The target is a TonB C-terminal domain-containing protein from unclassified Flavobacteriaceae.

Target sequence: MTCFFSCKYFTKQKIDTTRLDSISFTSVDKYPSFKVCDSVFEKNEKRDCFRMTIHREITRSLATYEIKVKKEIDEVIQVVITINSDKNIVLTSIEASQDIYREIPDIEIIIKKAIADLPEVFPAIKKSIPVTSEYMLPIRIKLKNQTPK

Starting minibinder sequence: NYAADLLSYPQLMALRRKLKKYPSSEAPEVIKDFFRSIGVEVGDIEEAAEEMYQFFKLAFPDDEDQ

In silico complex, binder last:
């Protein structure tokens, strides 16, 4: 950790000021966006486009994994991501049952890779300034037992 | 394959706009009608519509109960 001491002081405070699941037009002027949403001009529709895009892209990335489980799983996990003002996206937290961690010990690595594979994101804007925001990303994990024959 | 991959982004947006006009209880039927209207090929339309409904519930949690 090359920035171990100094980075702690600079990264803490910006994440807590804005949450996308509670963001209104009065708190930010523009929601985060993807390039695929550039043809959508109405603010509420652009927000809908962002939500559909991030959920679709995360789900698609997770679906590329061949995850073997010993018992069937059908659970919605709560993933929080931080969309930094510099466009960097990081995993903030995962809330999932013990069964998820037991059956998918690599779940954190898998989700981090899905986030890394997202298309370029444009951060939220407040008063013409990019701002850091958090997005709550509920993900359905549905896996059936795929025991080899 | 996930049901959301059956549609293009413009088609997903069109479906989103349509779903906002109906109660959430009617959403699976609205989705099935939408699939039929654009000619989407699915093996099990009931299952595909249910998966698409779950996708929208996760993406738009504030729309339920309205």
């Amino acid at each position: 950790m090359t920035c171990f001491f100094s980075c702690k002081y600079f990264t803490k405070q910006k994440i807590d000021t804005t949450r996308l699941d509670s963001i209104s037009f009065t708190s930010v002027d523009k929601y985060p966006s993807f390039k695929v949403c550039d043809s959508v001009f109405e603010k509420n529709e652009k927000r809908d486009c962002f939500r559909m895009t991030i959920h679709r892209e995360i789900t698609r990335s997770l679906a590329t994994y061949e995850i073997k489980v010993k018992k069937e799983i059908d659970e919605v996990i709560q993933v929080v991501i931080t969309i930094n003002s510099d466009k960097n996206i990081v995993l903030t937290s995962i809330e999932a049952s013990q069964d998820i961690y037991r059956e998918i010990p690599d779940i954190e690595i898998i989700i981090k890779k899905a986030i890394a594979d997202l298309p370029e994101v444009f951060p939220a804007i407040k008063k013409s300034i990019p701002v850091t925001s958090e997005y709550m990303l509920p993900i359905r994990i549905k896996l059936k037992n795929q025991t080899p024959k | 394959n996930y049901a959301a991959d059956l549609l293009s982004y413009p088609q997903l947006m069109a479906l989103r706009r349509k779903l906002k006009k109906y109660p959430s209880s009617e959403a699976p039927e609205v989705i099935k009608d939408f699939f039929r209207s654009i000619g989407v090929e699915v093996g099990d339309i009931e299952e595909a519509a249910e998966e698409m409904y779950q996708f929208f519930k996760l993406a738009f949690p504030d729309d339920e109960d309205q």

Every structure and binding outcome discussed here is a computational prediction, and none has been measured.

For the F55L/A59T variant, predicted affinity falls relative to the starting design, which is the first incumbent. F55, in the binder's third helix, lies against target M52, H55 and R56, and the smaller leucine no longer reaches R56. Threonine at 59 touches target R51 and M52 but gives up alanine's contact with H55 and its backbone hydrogen bond to R51. Either loss could matter, and neither mutation is kept.

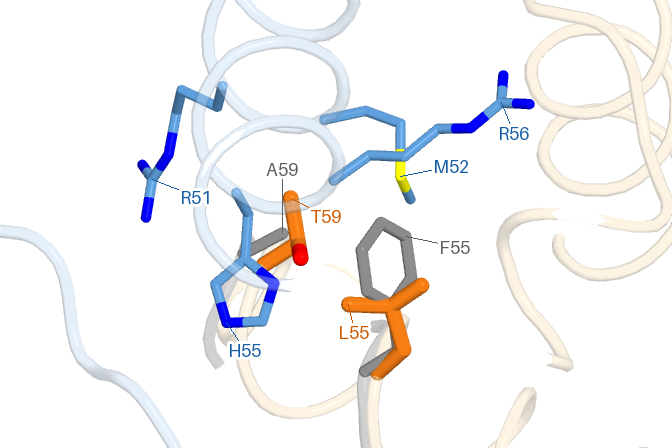
F55L and A59T beside target R51, M52, H55 and R56, with old side chains in gray, new ones in orange and target residues in blue. Dashes in these pictures mark polar contacts in a single prediction; the text follows the consensus of the predictions, so the two can differ.

The sequence containing Y2F/L12V is predicted to bind much more loosely. In the incumbent, Y2 in the opening loop rests on target T59, while L12 in the first helix meets target M52 and R56. The variant has no reliable placement on the target, so its contacts cannot be read. Valine is shorter than leucine and less suited to a helix, which may count for more than the lost tyrosine hydroxyl.

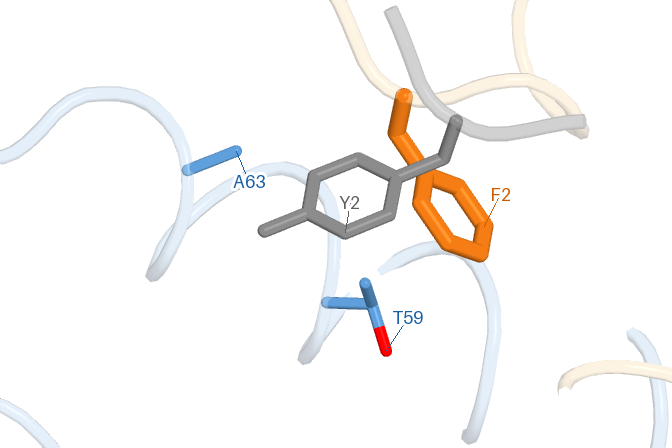
Y2F near target T59 and A63.

The F55H/L58I variant is expected to bind far worse, and it too yields no trustworthy complex. Histidine puts a polar ring where F55 covers target M52, while isoleucine moves the branch point of L58, which reaches V76 and R140 on the target's strands. Both changes to the third helix could disturb a close hydrophobic fit.

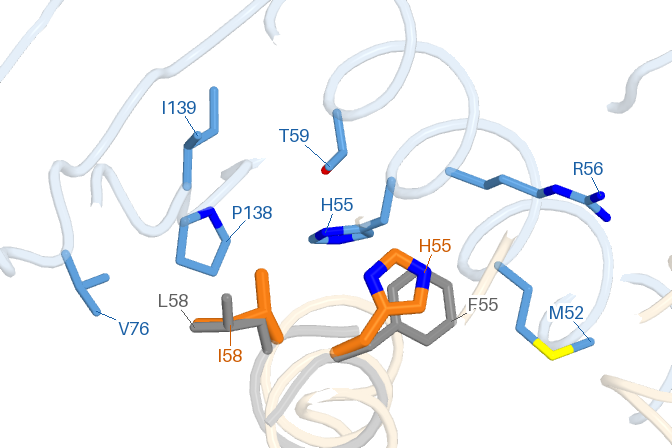
F55H and L58I laid onto the incumbent's pose, near target M52, H55, R56, V76 and P138.

As far as predicted binding goes, L7G/L58F is strongly detrimental. Binder L7 sits in the opening loop and hydrogen-bonds to target R56 through its backbone. Glycine could still make that bond but may leave the loop too flexible, and phenylalanine at 58 needs more room beside target V76. With the docking uncertain, both explanations remain conjecture.

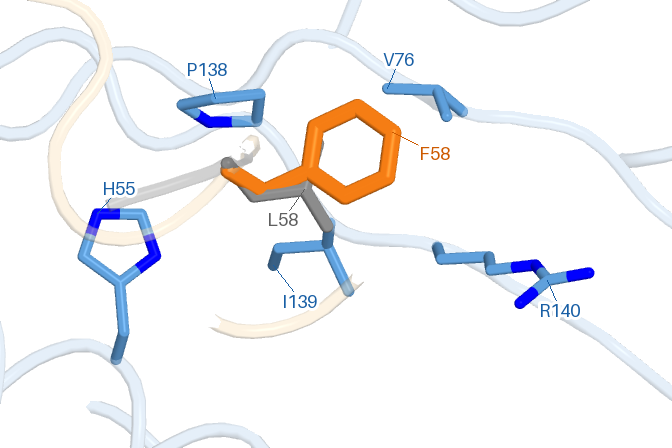
L58F laid onto the incumbent's pose, near target H55, V76, P138 and R140.

The next change to the binder is L7F/F56W, and the computed outcome is a steep decline. Both mutations add bulk, at the loop residue that bonds to target R56 and at the third-helix phenylalanine that touches target M52. No dependable binding geometry emerges. Position 7 has now fared badly with a smaller and a larger residue, though always alongside another mutation.

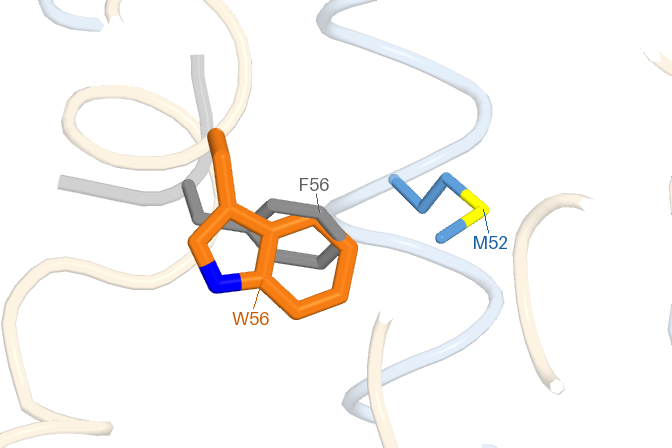
F56W beside target M52.

Following R17F/A59R, the binder is expected to bind much more weakly. R17, in its first helix, forms a salt bridge with target E45 that phenylalanine cannot make. Arginine at 59 puts a long, positive side chain where alanine sits close to target R51 and H55. Lost attraction, crowding and repulsion are all plausible, but the model cannot place this variant well enough to tell.

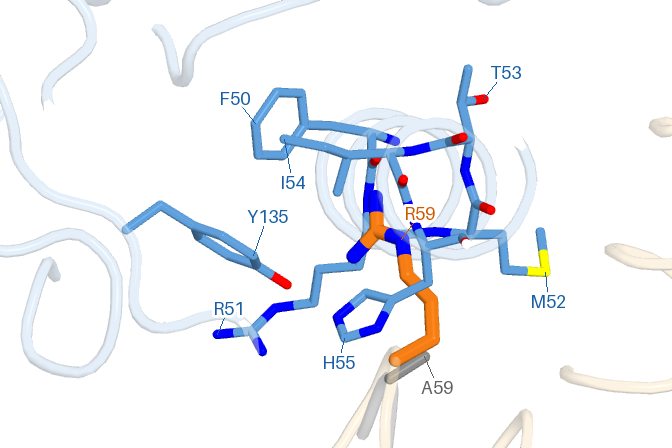
A59R laid onto the incumbent's pose, near target R51, M52, H55 and Y135.

For L58K/A59G, predicted affinity drops sharply, again without a credible docked structure. Lysine brings positive charge to a position that faces target V76 and R140. Glycine removes the methyl group resting against target H55 and tends to destabilize helices. This part of the third helix may need both its nonpolar surface and its rigidity.

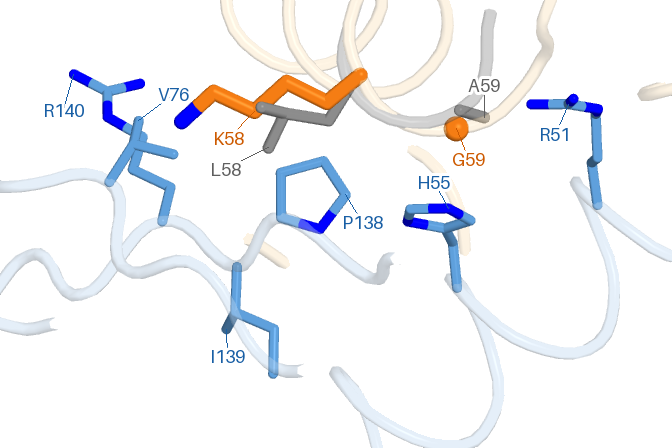
L58K and A59G laid onto the incumbent's pose, near target R51, H55, V76 and R140.

The sequence containing F60D/P61I binds far less tightly in the model. F60, just past the binder's third helix, nestles among target D48, R51 and M52. Aspartate removes that aromatic surface and brings a negative charge close to D48, a likely source of repulsion. Where P61 only grazes target R51, isoleucine finds target P138, but the new contact does not rescue the pair.

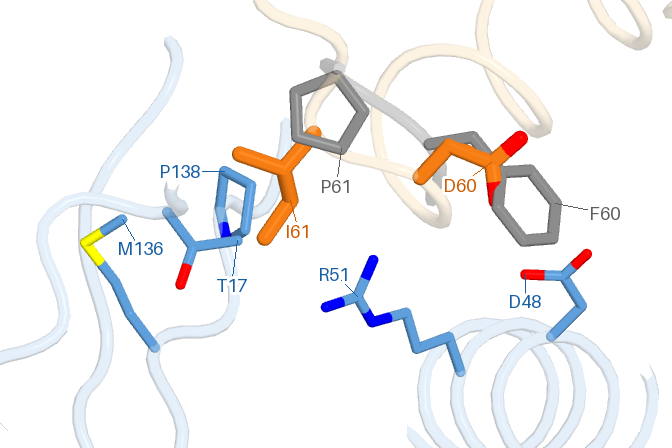
F60D and P61I near target D48, R51 and P138, with the old binder laid onto the new pose.

The M13G/K20Y variant is predicted to bind worse. Both positions belong to the binder's first helix. M13 stretches across target E45, C49 and M52, whereas glycine only brushes M52. Tyrosine at 20 replaces a salt bridge to target D48 with no stable contact. Binder A4 gains a backbone hydrogen bond to target R56, which seems too little to offset the thinner helical interface.

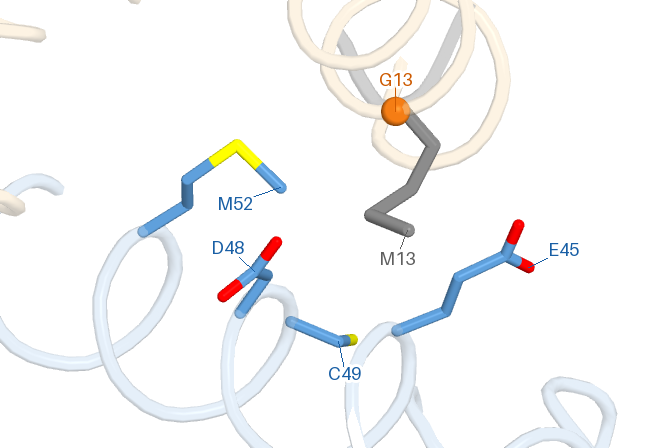
M13G near target E45, D48, C49 and M52.

For predicted binding, D5N/R17Y is detrimental. D5, in the opening loop, pairs with target R56 and R60, while neutral asparagine merely leans on R60. Tyrosine at 17 loses the salt bridge to target E45 and hardly reaches that residue, and binder K20 parts from target D48. New salt bridges from binder E47 and E50 to target K144 and R140, respectively, apparently do not make up for the original pairings.

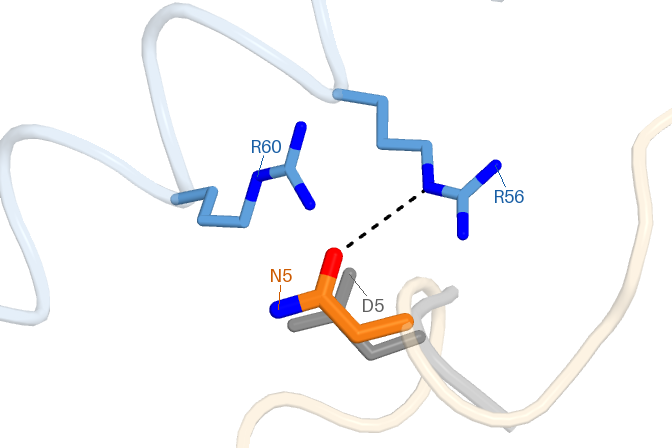
D5N beside target R56 and R60.

The binder is next given S8A/Q54K, and the predicted result is a large decline. Serine and alanine at loop position 8 both just skim target R56. In the third helix, however, lysine presses against target R140, which Q54 scarcely meets. The like charges are the more obvious suspect, even though binder E51 gains a salt bridge to that arginine. Serine could also be helping to start the first helix.

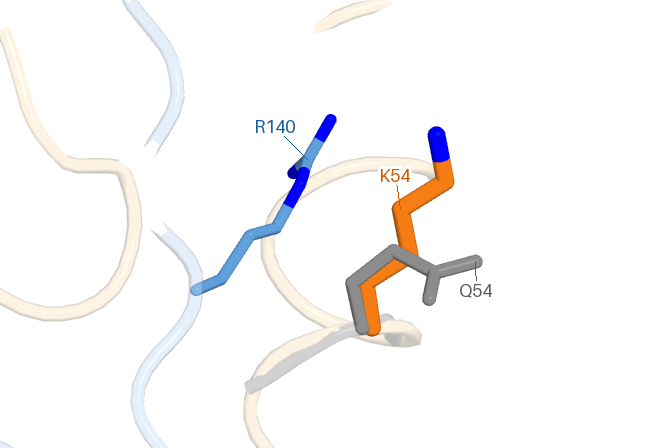
Q54K beside target R140.

Following D5Y/L12A, modelled binding is much weaker. Tyrosine at 5 lies against target R60 but cannot replace aspartate's salt bridges, and alanine at 12 keeps target M52 while losing R56. Binder Y9 also slides from target V36, T53 and R56 toward C49 and M52. Several of the binder's holds on R56 thus go at once, which may explain the size of the loss.

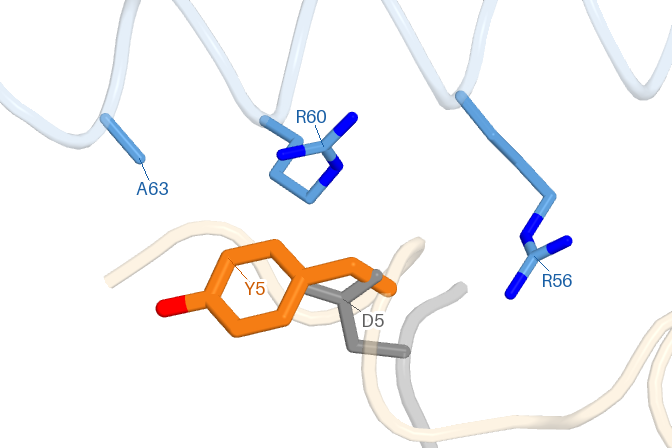
D5Y near target R56, R60 and A63.

For the L12Y/F55M variant, computed affinity falls steeply. Tyrosine at 12 still meets target M52 and R56, but methionine at 55 loses the ring's contacts with M52, H55 and R56 and only grazes target T59. Binder D5 loses its bridge to R56 as A4 gains a backbone bond there. As with leucine and histidine, the result suggests that position 55 suits a broad nonpolar ring, although the bulkier residue at 12 could be displacing it.

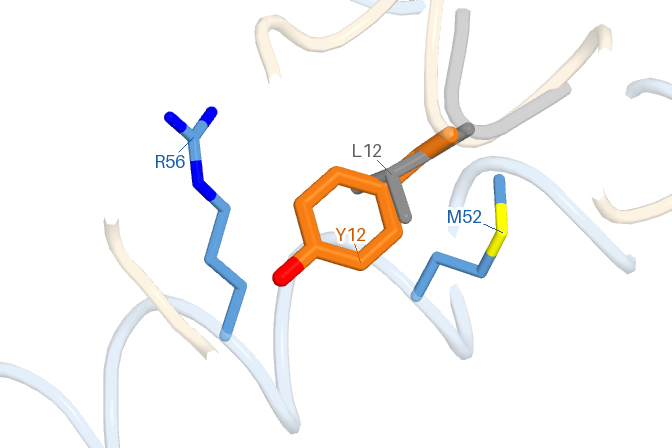
L12Y beside target M52 and R56.

The sequence containing A59H/F60W is predicted to bind much more loosely, with no well-defined complex. It enlarges neighboring binder residues that both sit against target R51, so crowding is a reasonable guess. Variants with larger residues or glycine at 59 have all trailed the incumbent, consistent with a spot that needs a small side chain and a firm backbone.

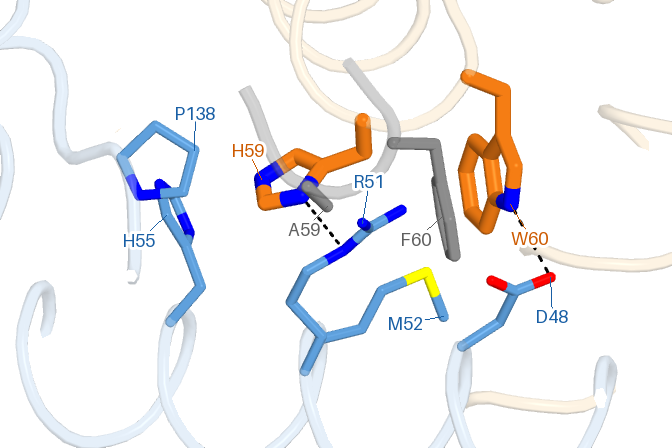
A59H and F60W near target D48, R51, M52, H55 and P138.

The L12K/L58F variant is computed to bind far worse, and its position on the target is unresolved. Lysine at 12 would put a charge against target M52 and near the positive R56. Phenylalanine at 58 again asks for extra space by target V76, but its partner is suspect in its own right. The starting design remains the incumbent.

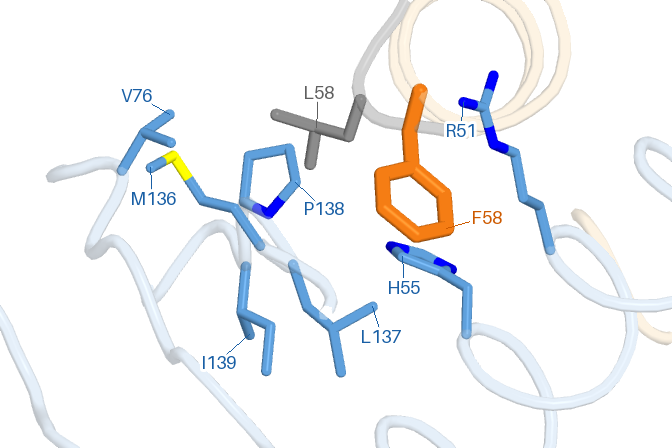
L58F near target H55, V76, M136, P138 and I139.

In terms of predicted binding, A4P/Y9I is beneficial. In the opening loop, A4 has little contact with target R56, whereas proline rests against it and makes a backbone hydrogen bond. That bond also appears in variants predicted to be weaker, so proline's added surface or stiffness may be what matters. Isoleucine at 9, at the start of the first helix, retains target V36, T53 and R56 and adds M52, giving up tyrosine's hydrogen bond to E57.

The gain comes despite the loss of salt bridges from binder D5 and K20 to target R56 and D48, respectively, and of the backbone bond from A59 to target R51. Closer nonpolar contact may outweigh these, though neither mutation can be credited alone. Both are carried forward in the new incumbent.

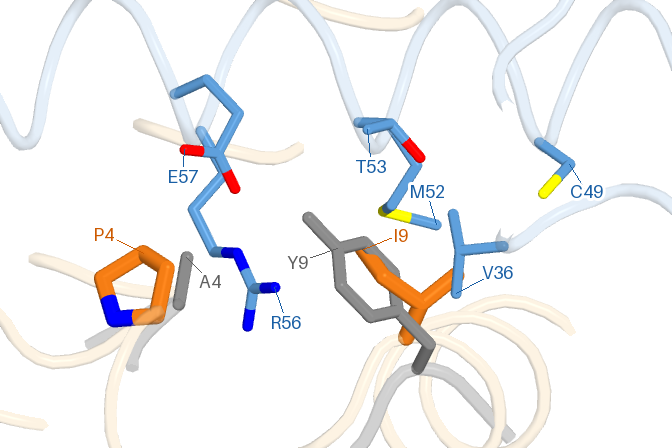
A4P and Y9I near target V36, M52, T53, R56 and E57.

This incumbent receives Y2I/R16H, and the predicted outcome is an improvement. Isoleucine at 2 keeps tyrosine's contacts with target T59 and R60 but leaves R56. Histidine at 16, in the first helix, stays against target M52 and drops arginine's salt bridge to D48. Meanwhile binder D5 regains its bridge to R56, K20 regains D48, and M13 trades target D48 for V40. The smaller side chains may be making room for these neighbors, and both mutations are kept.

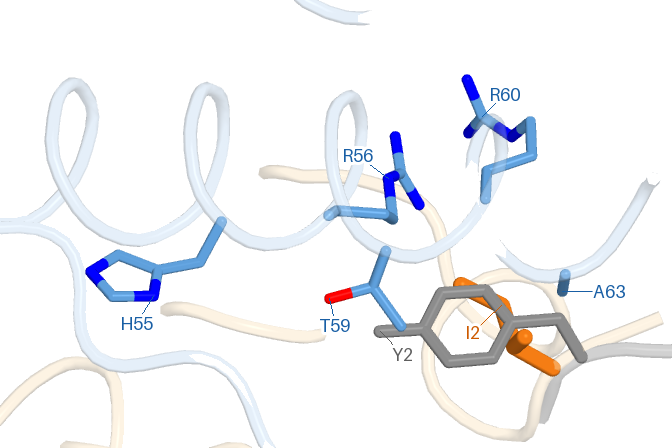
Y2I near target R56, T59, R60 and A63.

The best design overall is Y2I/A4P/Y9I/R16H, which has a confidently modelled interface and is predicted to bind far better than the start.

Final sequence: NIAPDLLSIPQLMALHRKLKKYPSSEAPEVIKDFFRSIGVEVGDIEEAAEEMYQFFKLAFPDDEDQ

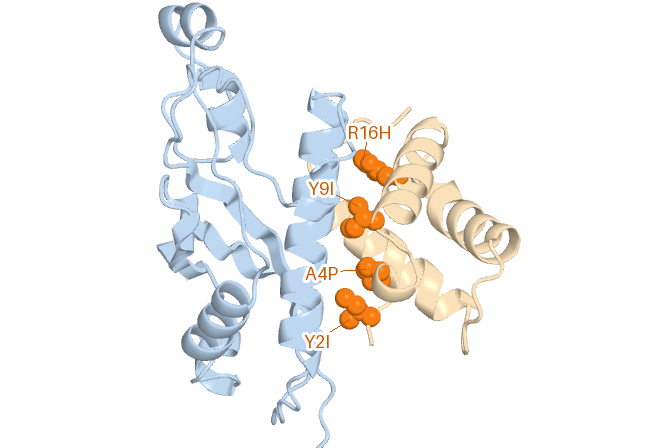
The final complex, with the target in pale blue, the binder in pale orange and side chains that differ from the start as orange spheres.

The predictions favor a binder that surrounds target M52 and R56 with close, largely nonpolar contacts. On the binder, that means leucine at 12, methionine at 13, phenylalanine at 55 and 60, leucine at 58 facing the target's strands, and alanine at 59. They favor proline at 4 together with isoleucine at 9, and isoleucine at 2 together with histidine at 16, with backbone hydrogen bonds from positions 4 and 7 to target R56. Around this center they prefer complementary charges: binder D5 for target R56 and R60, R17 for E45, and K20 for D48.

They disfavor positive charge near target R140 or R51, negative charge near target D48, glycine in the contacting helices or at binder position 7, and extra bulk at binder positions 56 and 58 through 60. Because every variant changes a pair of residues, each single-position preference remains an inference.